# Side-chain swaps in a minibinder for ribosomal protein eL31

The target is large ribosomal subunit protein eL31 from Methanosphaerula palustris.

Target sequence: MVEKMNEQIYIIPLRDVKRSPRWKRSNTAMKDIRAFLAKHMKSEDVKLDASINEKVWERGSEKPPRKIRVRAMKFDDGQVQAELAQE

Starting binder: EYLDEEEFKGFSDIERDYAETFVDIVEDDMDEEDYEFMREVLQQYDFSPEAKDFIERLIRKFEQ

Backbone model:
Amino acid sequence: MVEKMNEQIYIIPLRDVKRSPRWKRSNTAMKDIRAFLAKHMKSEDVKLDASINEKVWERGSEKPPRKIRVRAMKFDDGQVQAELAQE
Amino acid sequence: EYLDEEEFKGFSDIERDYAETFVDIVEDDMDEEDYEFMREVLQQYDFSPEAKDFIERLIRKFEQ
Repeated sequence: MVEKMNEQIYIIPLRDVKRSPRWKRSNTAMKDIRAFLAKHMKSEDVKLDASINEKVWERGSEKPPRKIRVRAMKFDDGQVQAELAQE
Repeated sequence: EYLDEEEFKGFSDIERDYAETFVDIVEDDMDEEDYEFMREVLQQYDFSPEAKDFIERLIRKFEQ
């Protein structure tokens, strides 16, 4: 099995979603989360846990949160997995 | 404009990425929640004195 190589908590700002049409803002937020992690952890293989999706979409497609705290883990195979951080 | 490669010379990857993010926020009409986000980041991470100074200078430019 693969081992976790690196773990980091990120506080990701999502204010740029307001440049998107209102009806797709939560989609843009999900894209921005993935892009932030790919850039920071230098991996194109980023898997977001359902907890992140649930948080981003909890108020519908037009009202994602202004920021999200995630725990991101990079594994031996280069995959990054991220989940909602509780704090 | 706010980003100077010489200032970033000693920054770690996380410090550099947040510095770039904060410059973008400051240039895009920062509000109070953005200010709180920046302070939360400064408290979450143990930034070097140089990185903290850079970020605090950005924040002070827009505190009025």

All structures and effects of swaps described here are inferred from computational predictions, not measured.

## Round 1

The binder's Ile14, which rests against target Tyr10 and His40 from helix 1, becomes Gln. The design ranks far worse, and the swap is dropped. No reliable pose emerges, probably because a polar amide suits this aromatic patch poorly.

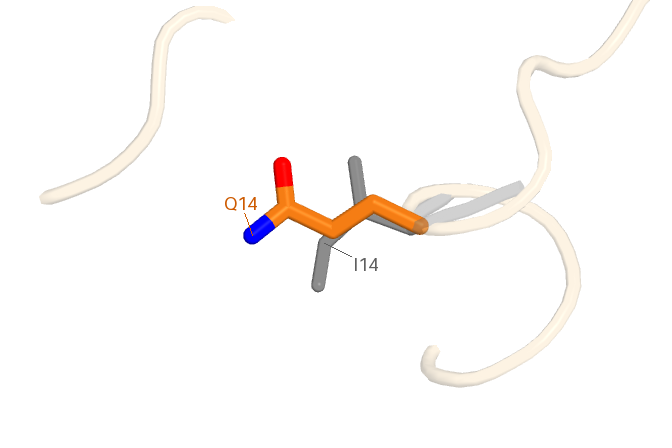
Ile14 to Gln, with the old binder overlaid on the new pose (old side chain gray, new orange; target residues, blue in close-ups, are too distant to draw here). Each close-up shows one of several predicted models, with close polar atoms joined by dashes; the text goes by what most predictions agree on, which may be fewer bonds.

## Round 2

Helix 1 takes Asp13 to Glu and Thr21 to Arg. Asp13 only grazes target His40 and Lys42, while Thr21 sits on target Pro13. Together the swaps are expected to hurt, so the starting design stays. The binder's placement is uncertain, leaving no contacts to explain why.

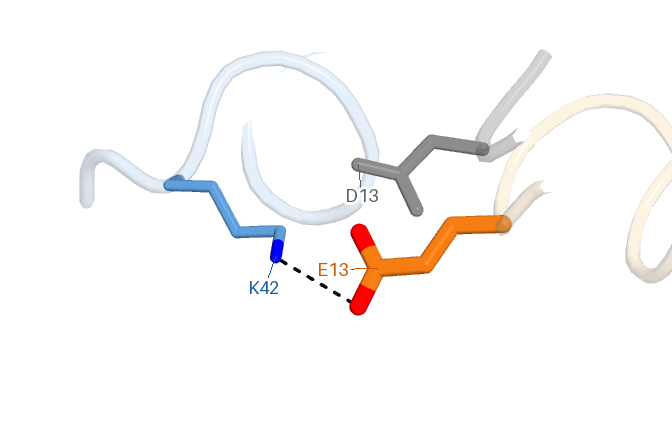
Asp13 to Glu, with target Lys42.

## Round 3

Ile14 to Leu revisits the binder position facing target Tyr10 and His40. It ranks slightly better and becomes the running best. Leucine keeps both partners and may fit their rings more comfortably, although binder Asp28 loses its backbone hydrogen bond to target Arg15.

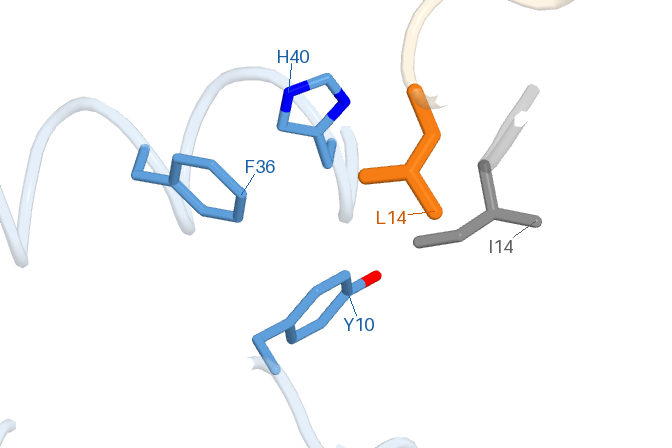
Ile14 to Leu, with target Tyr10, Phe36 and His40.

## Round 4

Thr21 to Arg now comes alone, replacing the small side chain on target Pro13. It is predicted to be harmless but no real help, and is not kept. Arginine touches target Phe36 as well as Pro13, an addition that apparently counts for little here.

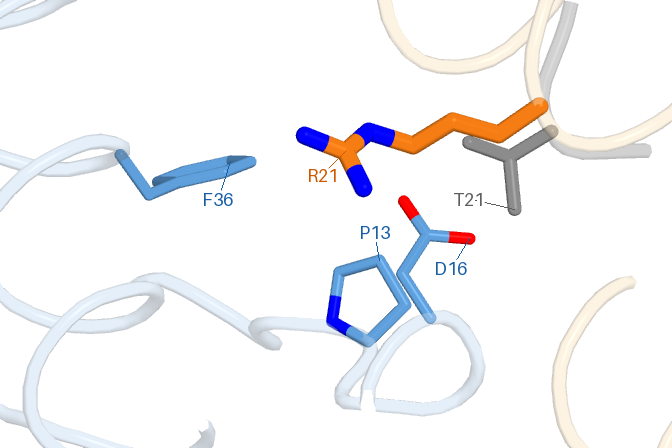
Thr21 to Arg, with target Pro13, Asp16 and Phe36.

## Round 5

The swaps are Leu14 to Ser, Ile25 to Ser and Gln44 to Phe. In helix 1, Leu14 meets target Tyr10 and His40, and Ile25 leans on target Arg15. In helix 2, Gln44 touches target Ile9 and Ile11 and hydrogen-bonds to Arg69 and the Ile9 backbone.

The combination is predicted to diminish binding sharply and is discarded. It yields no dependable pose. Losing the hydrophobic residue at 14 is a plausible cause, as in round 1, but the other swaps may contribute.

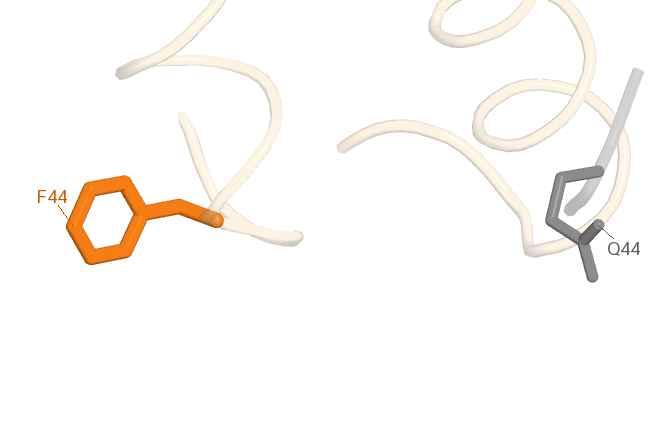
Gln44 to Phe, with the old binder overlaid on the new pose and no target residue near enough to draw.

## Round 6

Thr21 to Arg joins Ile25 to Ala and Phe37 to Leu. Thr21 contacts target Pro13 and Ile25 target Arg15, while Phe37 in helix 2 lies against target Ile11, Pro13 and Lys67.

This design ranks far better, and all three swaps carry forward. Arg21 spans target Pro13 and Phe36, Ala25 still touches Arg15, and Leu37 keeps Pro13 and Lys67. Binder Tyr18 also reaches Pro13, while binder Asp28 settles against Arg15 and regains its backbone hydrogen bond. Smaller side chains at 25 and 37 may let the binder sit closer, though this round cannot apportion credit.

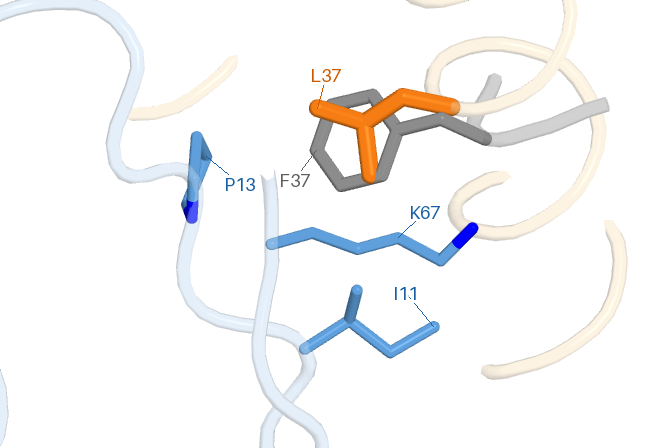
Phe37 to Leu, with target Ile11, Pro13 and Lys67.

## Round 7

Next come Asp13 to Glu, Ala25 to Val and Asp28 to Glu. Asp13 skims target His40 and Lys42, and Ala25 touches target Arg15. From the loop, Asp28 forms salt bridges with target Arg15 and Lys18, also holding Arg15 through packing and a backbone hydrogen bond.

The set is predicted to be harmful and is dropped. Glu13 pairs with target Lys42 and Val25 still touches Arg15, but Glu28 retains only the Arg15 salt bridge. A looser fit there probably outweighs the salt bridges gained elsewhere.

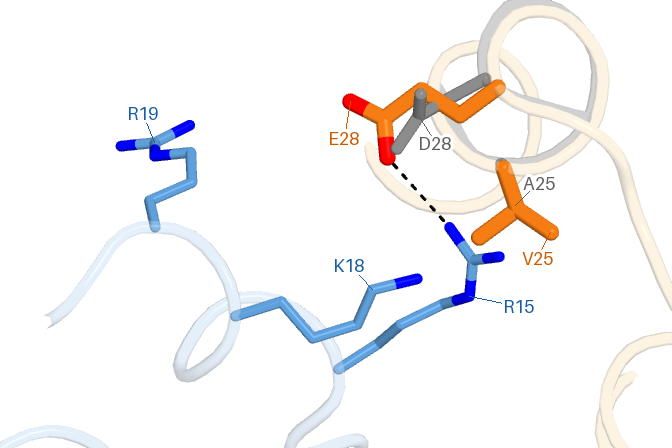
Asp28 to Glu and Ala25 to Val, with target Arg15, Lys18 and Arg19.

## Round 8

Ala25 to Ile restores the original side chain against target Arg15. It ranks worse, so alanine stays. Isoleucine still touches Arg15, but binder Asp28 stops packing against that residue and binder Arg21 leaves target Pro13. This isolates a benefit of Ala25, likely the room it leaves its neighbors.

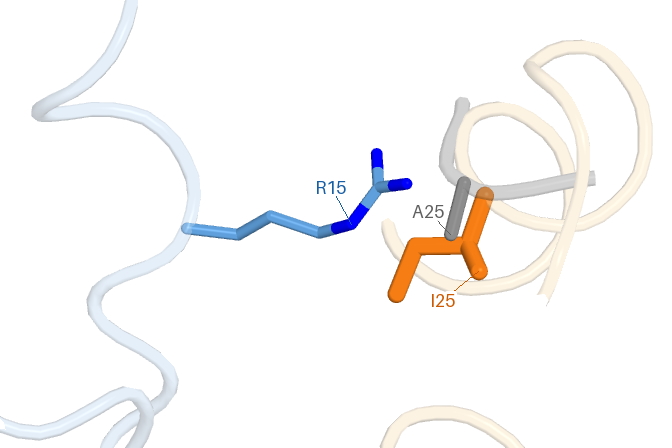
Ala25 to Ile, with target Arg15.

## Round 9

Glu32 to Arg reverses the charge at a helix 2 position with no consistent target contact. The swap is expected to help slightly and joins the running best. Arg32 finds no lasting partner either, so the effect may be indirect: binder Glu40 gains contact with target Ile11 and a salt bridge to Arg69.

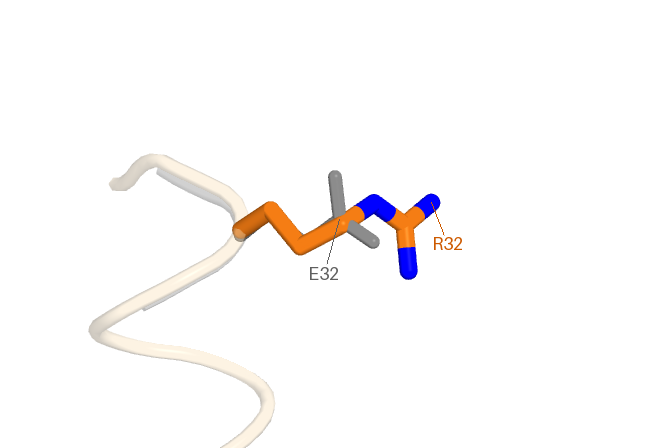
Glu32 to Arg, with no target residue near enough to draw.

## Round 10

The binder takes Arg21 to Phe, Met30 to Trp and Glu40 to Asp. Arg21 covers target Pro13 and Phe36, and loop residue Met30 brushes target Arg15. Glu40 lies against target Ile11 and Lys67, pairing its charge with Lys67 and Arg69.

The result ranks far worse and is set aside. Phe21 trades Phe36 for Arg15, possibly displacing binder Ala25 and Asp28, which lose their packing there. The shorter Asp40 keeps only the salt bridges, and Trp30 makes no stable contact. Any of the three could contribute.

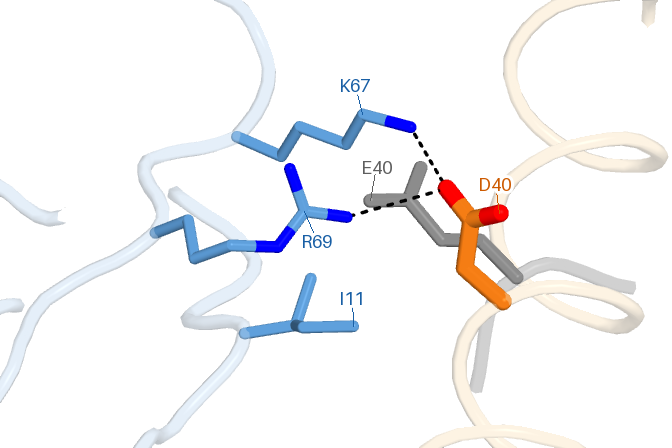
Glu40 to Asp, with target Ile11, Lys67 and Arg69.

## Round 11

Helix 1 receives Asp13 to Thr and Tyr18 to Val. Asp13 currently pairs with target Lys42, while Tyr18 hydrogen-bonds to the backbone of target Ile11 and rests on Pro13 and Phe36.

These swaps are expected to hurt badly, and neither survives. Thr13 touches target Lys39 and His40 without a salt bridge, Val18 loses touch with the target, and binder Leu14 leaves target Tyr10. The missing tyrosine ring and hydroxyl are the likelier cause, although that swap is not isolated.

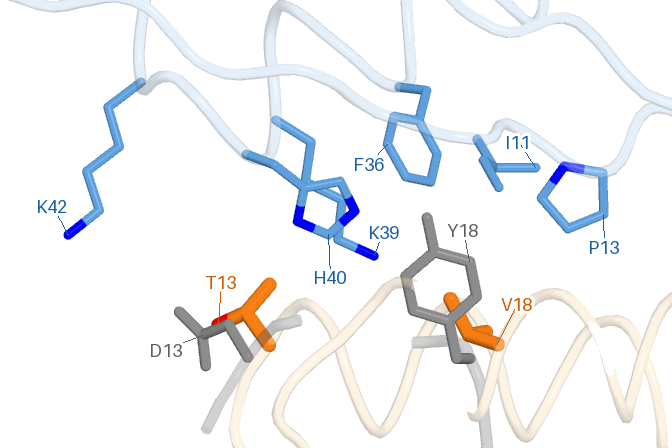
Asp13 to Thr and Tyr18 to Val, with target Ile11, Pro13, Phe36, Lys39, His40 and Lys42.

## Round 12

Asp13 to Glu accompanies Gln44 to His. Asp13 forms a salt bridge with target Lys42, and Gln44 touches target Ile9 and Ile11 while hydrogen-bonding to Arg69.

The pair is predicted to boost binding and becomes part of the running best. Glu13 keeps the salt bridge and also lies against target Lys39. His44 retains both isoleucines and hydrogen-bonds to the Ile9 backbone instead of Arg69. Longer reach at 13, the bond to the target's strand, or both may explain the gain.

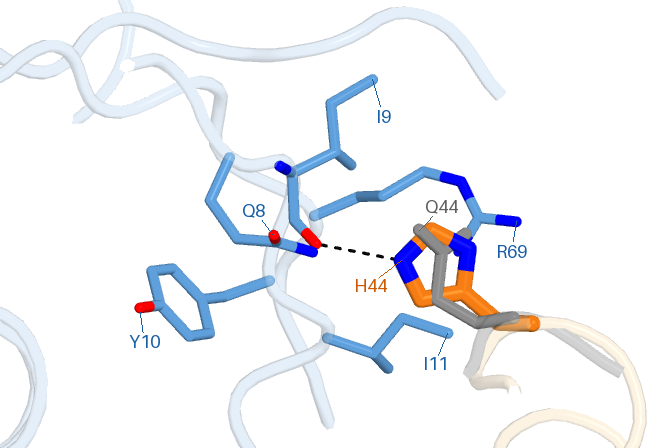
Gln44 to His, with target Gln8, Ile9, Tyr10, Ile11 and Arg69.

## Round 13

This round combines Arg21 to Phe, Ala25 to Val and Asp29 to Gly. Arg21 rests on target Pro13 and Phe36, and Ala25 on target Arg15, which loop residue Asp29 only grazes.

Predicted to be very harmful, the set is rejected. Val25 keeps its contact and Gly29 remains marginal. Phe21 again exchanges Phe36 for Arg15, and binder Asp28 and Asp34 lose their packing there. The resemblance to round 10 suggests crowding around Arg15, perhaps compounded by valine.

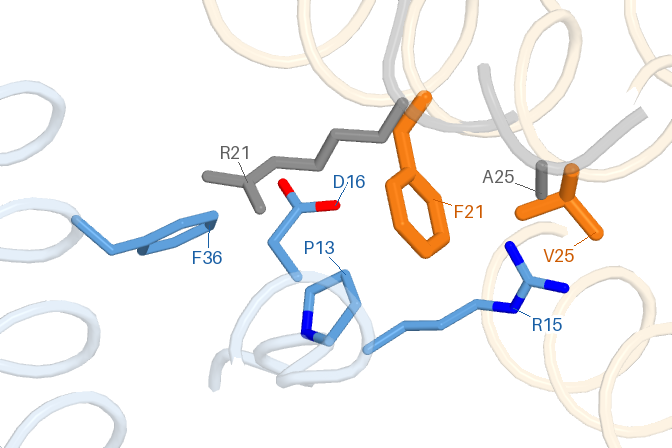
Arg21 to Phe and Ala25 to Val, with target Pro13, Arg15, Asp16 and Phe36.

## Round 14

The swaps are Tyr18 to Leu, Asp31 to Gln and Tyr45 to Phe. Both tyrosines hydrogen-bond to the backbone of target Ile11, with Tyr18 against target Pro13 and Phe36 and Tyr45 against target Tyr10. Loop residue Asp31 pairs with target Arg66.

The design ranks far worse and is dropped. Without a trustworthy pose the cause is uncertain, but losing both hydroxyls and a negative charge plausibly removes important anchors.

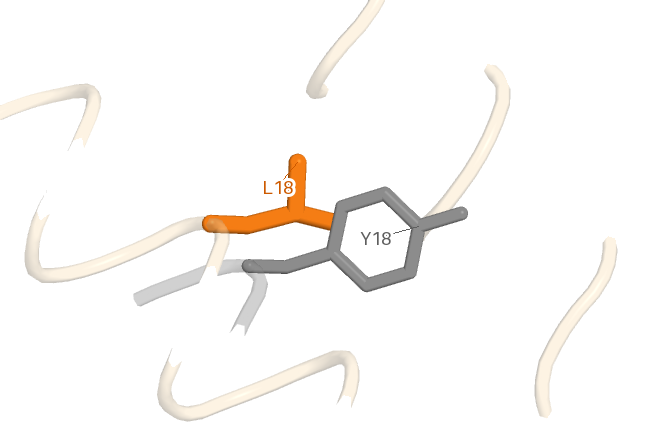
Tyr18 to Leu, with the old binder overlaid on the new pose and no target residue near enough to draw.

## Round 15

Tyr2 to Pro alters a residue in the binder's N-terminal loop with no regular target contact. It ranks slightly better and is kept. Proline also stays off the target, and binder Asp17 loses its salt bridge to target Lys39, so the contacts do not explain the gain.

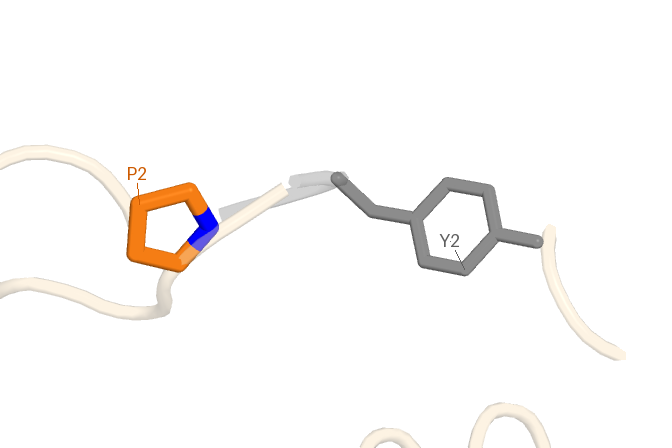
Tyr2 to Pro, with the old binder overlaid on the new pose and no target residue near enough to draw.

## What this target wants from a binder

The round 15 design is the overall best and ranks far better than the start, with a confidently predicted interface. It carries Pro2, Glu13, Leu14, Arg21, Ala25, Arg32, Leu37 and His44.

Final binder: EPLDEEEFKGFSELERDYAERFVDAVEDDMDREDYELMREVLQHYDFSPEAKDFIERLIRKFEQ

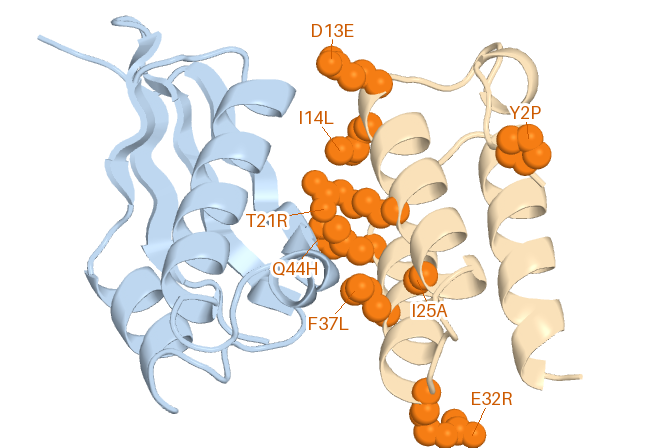
The final complex, with the target pale blue, the binder pale orange and the changed side chains as orange spheres.

The predictions favor a hydrophobic center, with binder Leu14 on target Tyr10 and His40, and binder Tyr18, Arg21 and Leu37 around target Pro13. Binder Tyr18, Tyr45 and His44 add hydrogen bonds to the target's strand backbone at Ile11 and Ile9.

Around that center, they favor acidic binder residues facing basic target ones: Glu13 for Lys42, Asp28 for Arg15 and Lys18, Asp31, Glu33 and Asp34 for Arg66, and Glu40 for Lys67 and Arg69. Binder position 25, beside target Arg15, does best small.

The clearest things to avoid are a polar residue at binder position 14 and bulk at 25. Phenylalanine at 21 and replacing the interface tyrosines also look unfavorable, though that evidence comes only from combined swaps.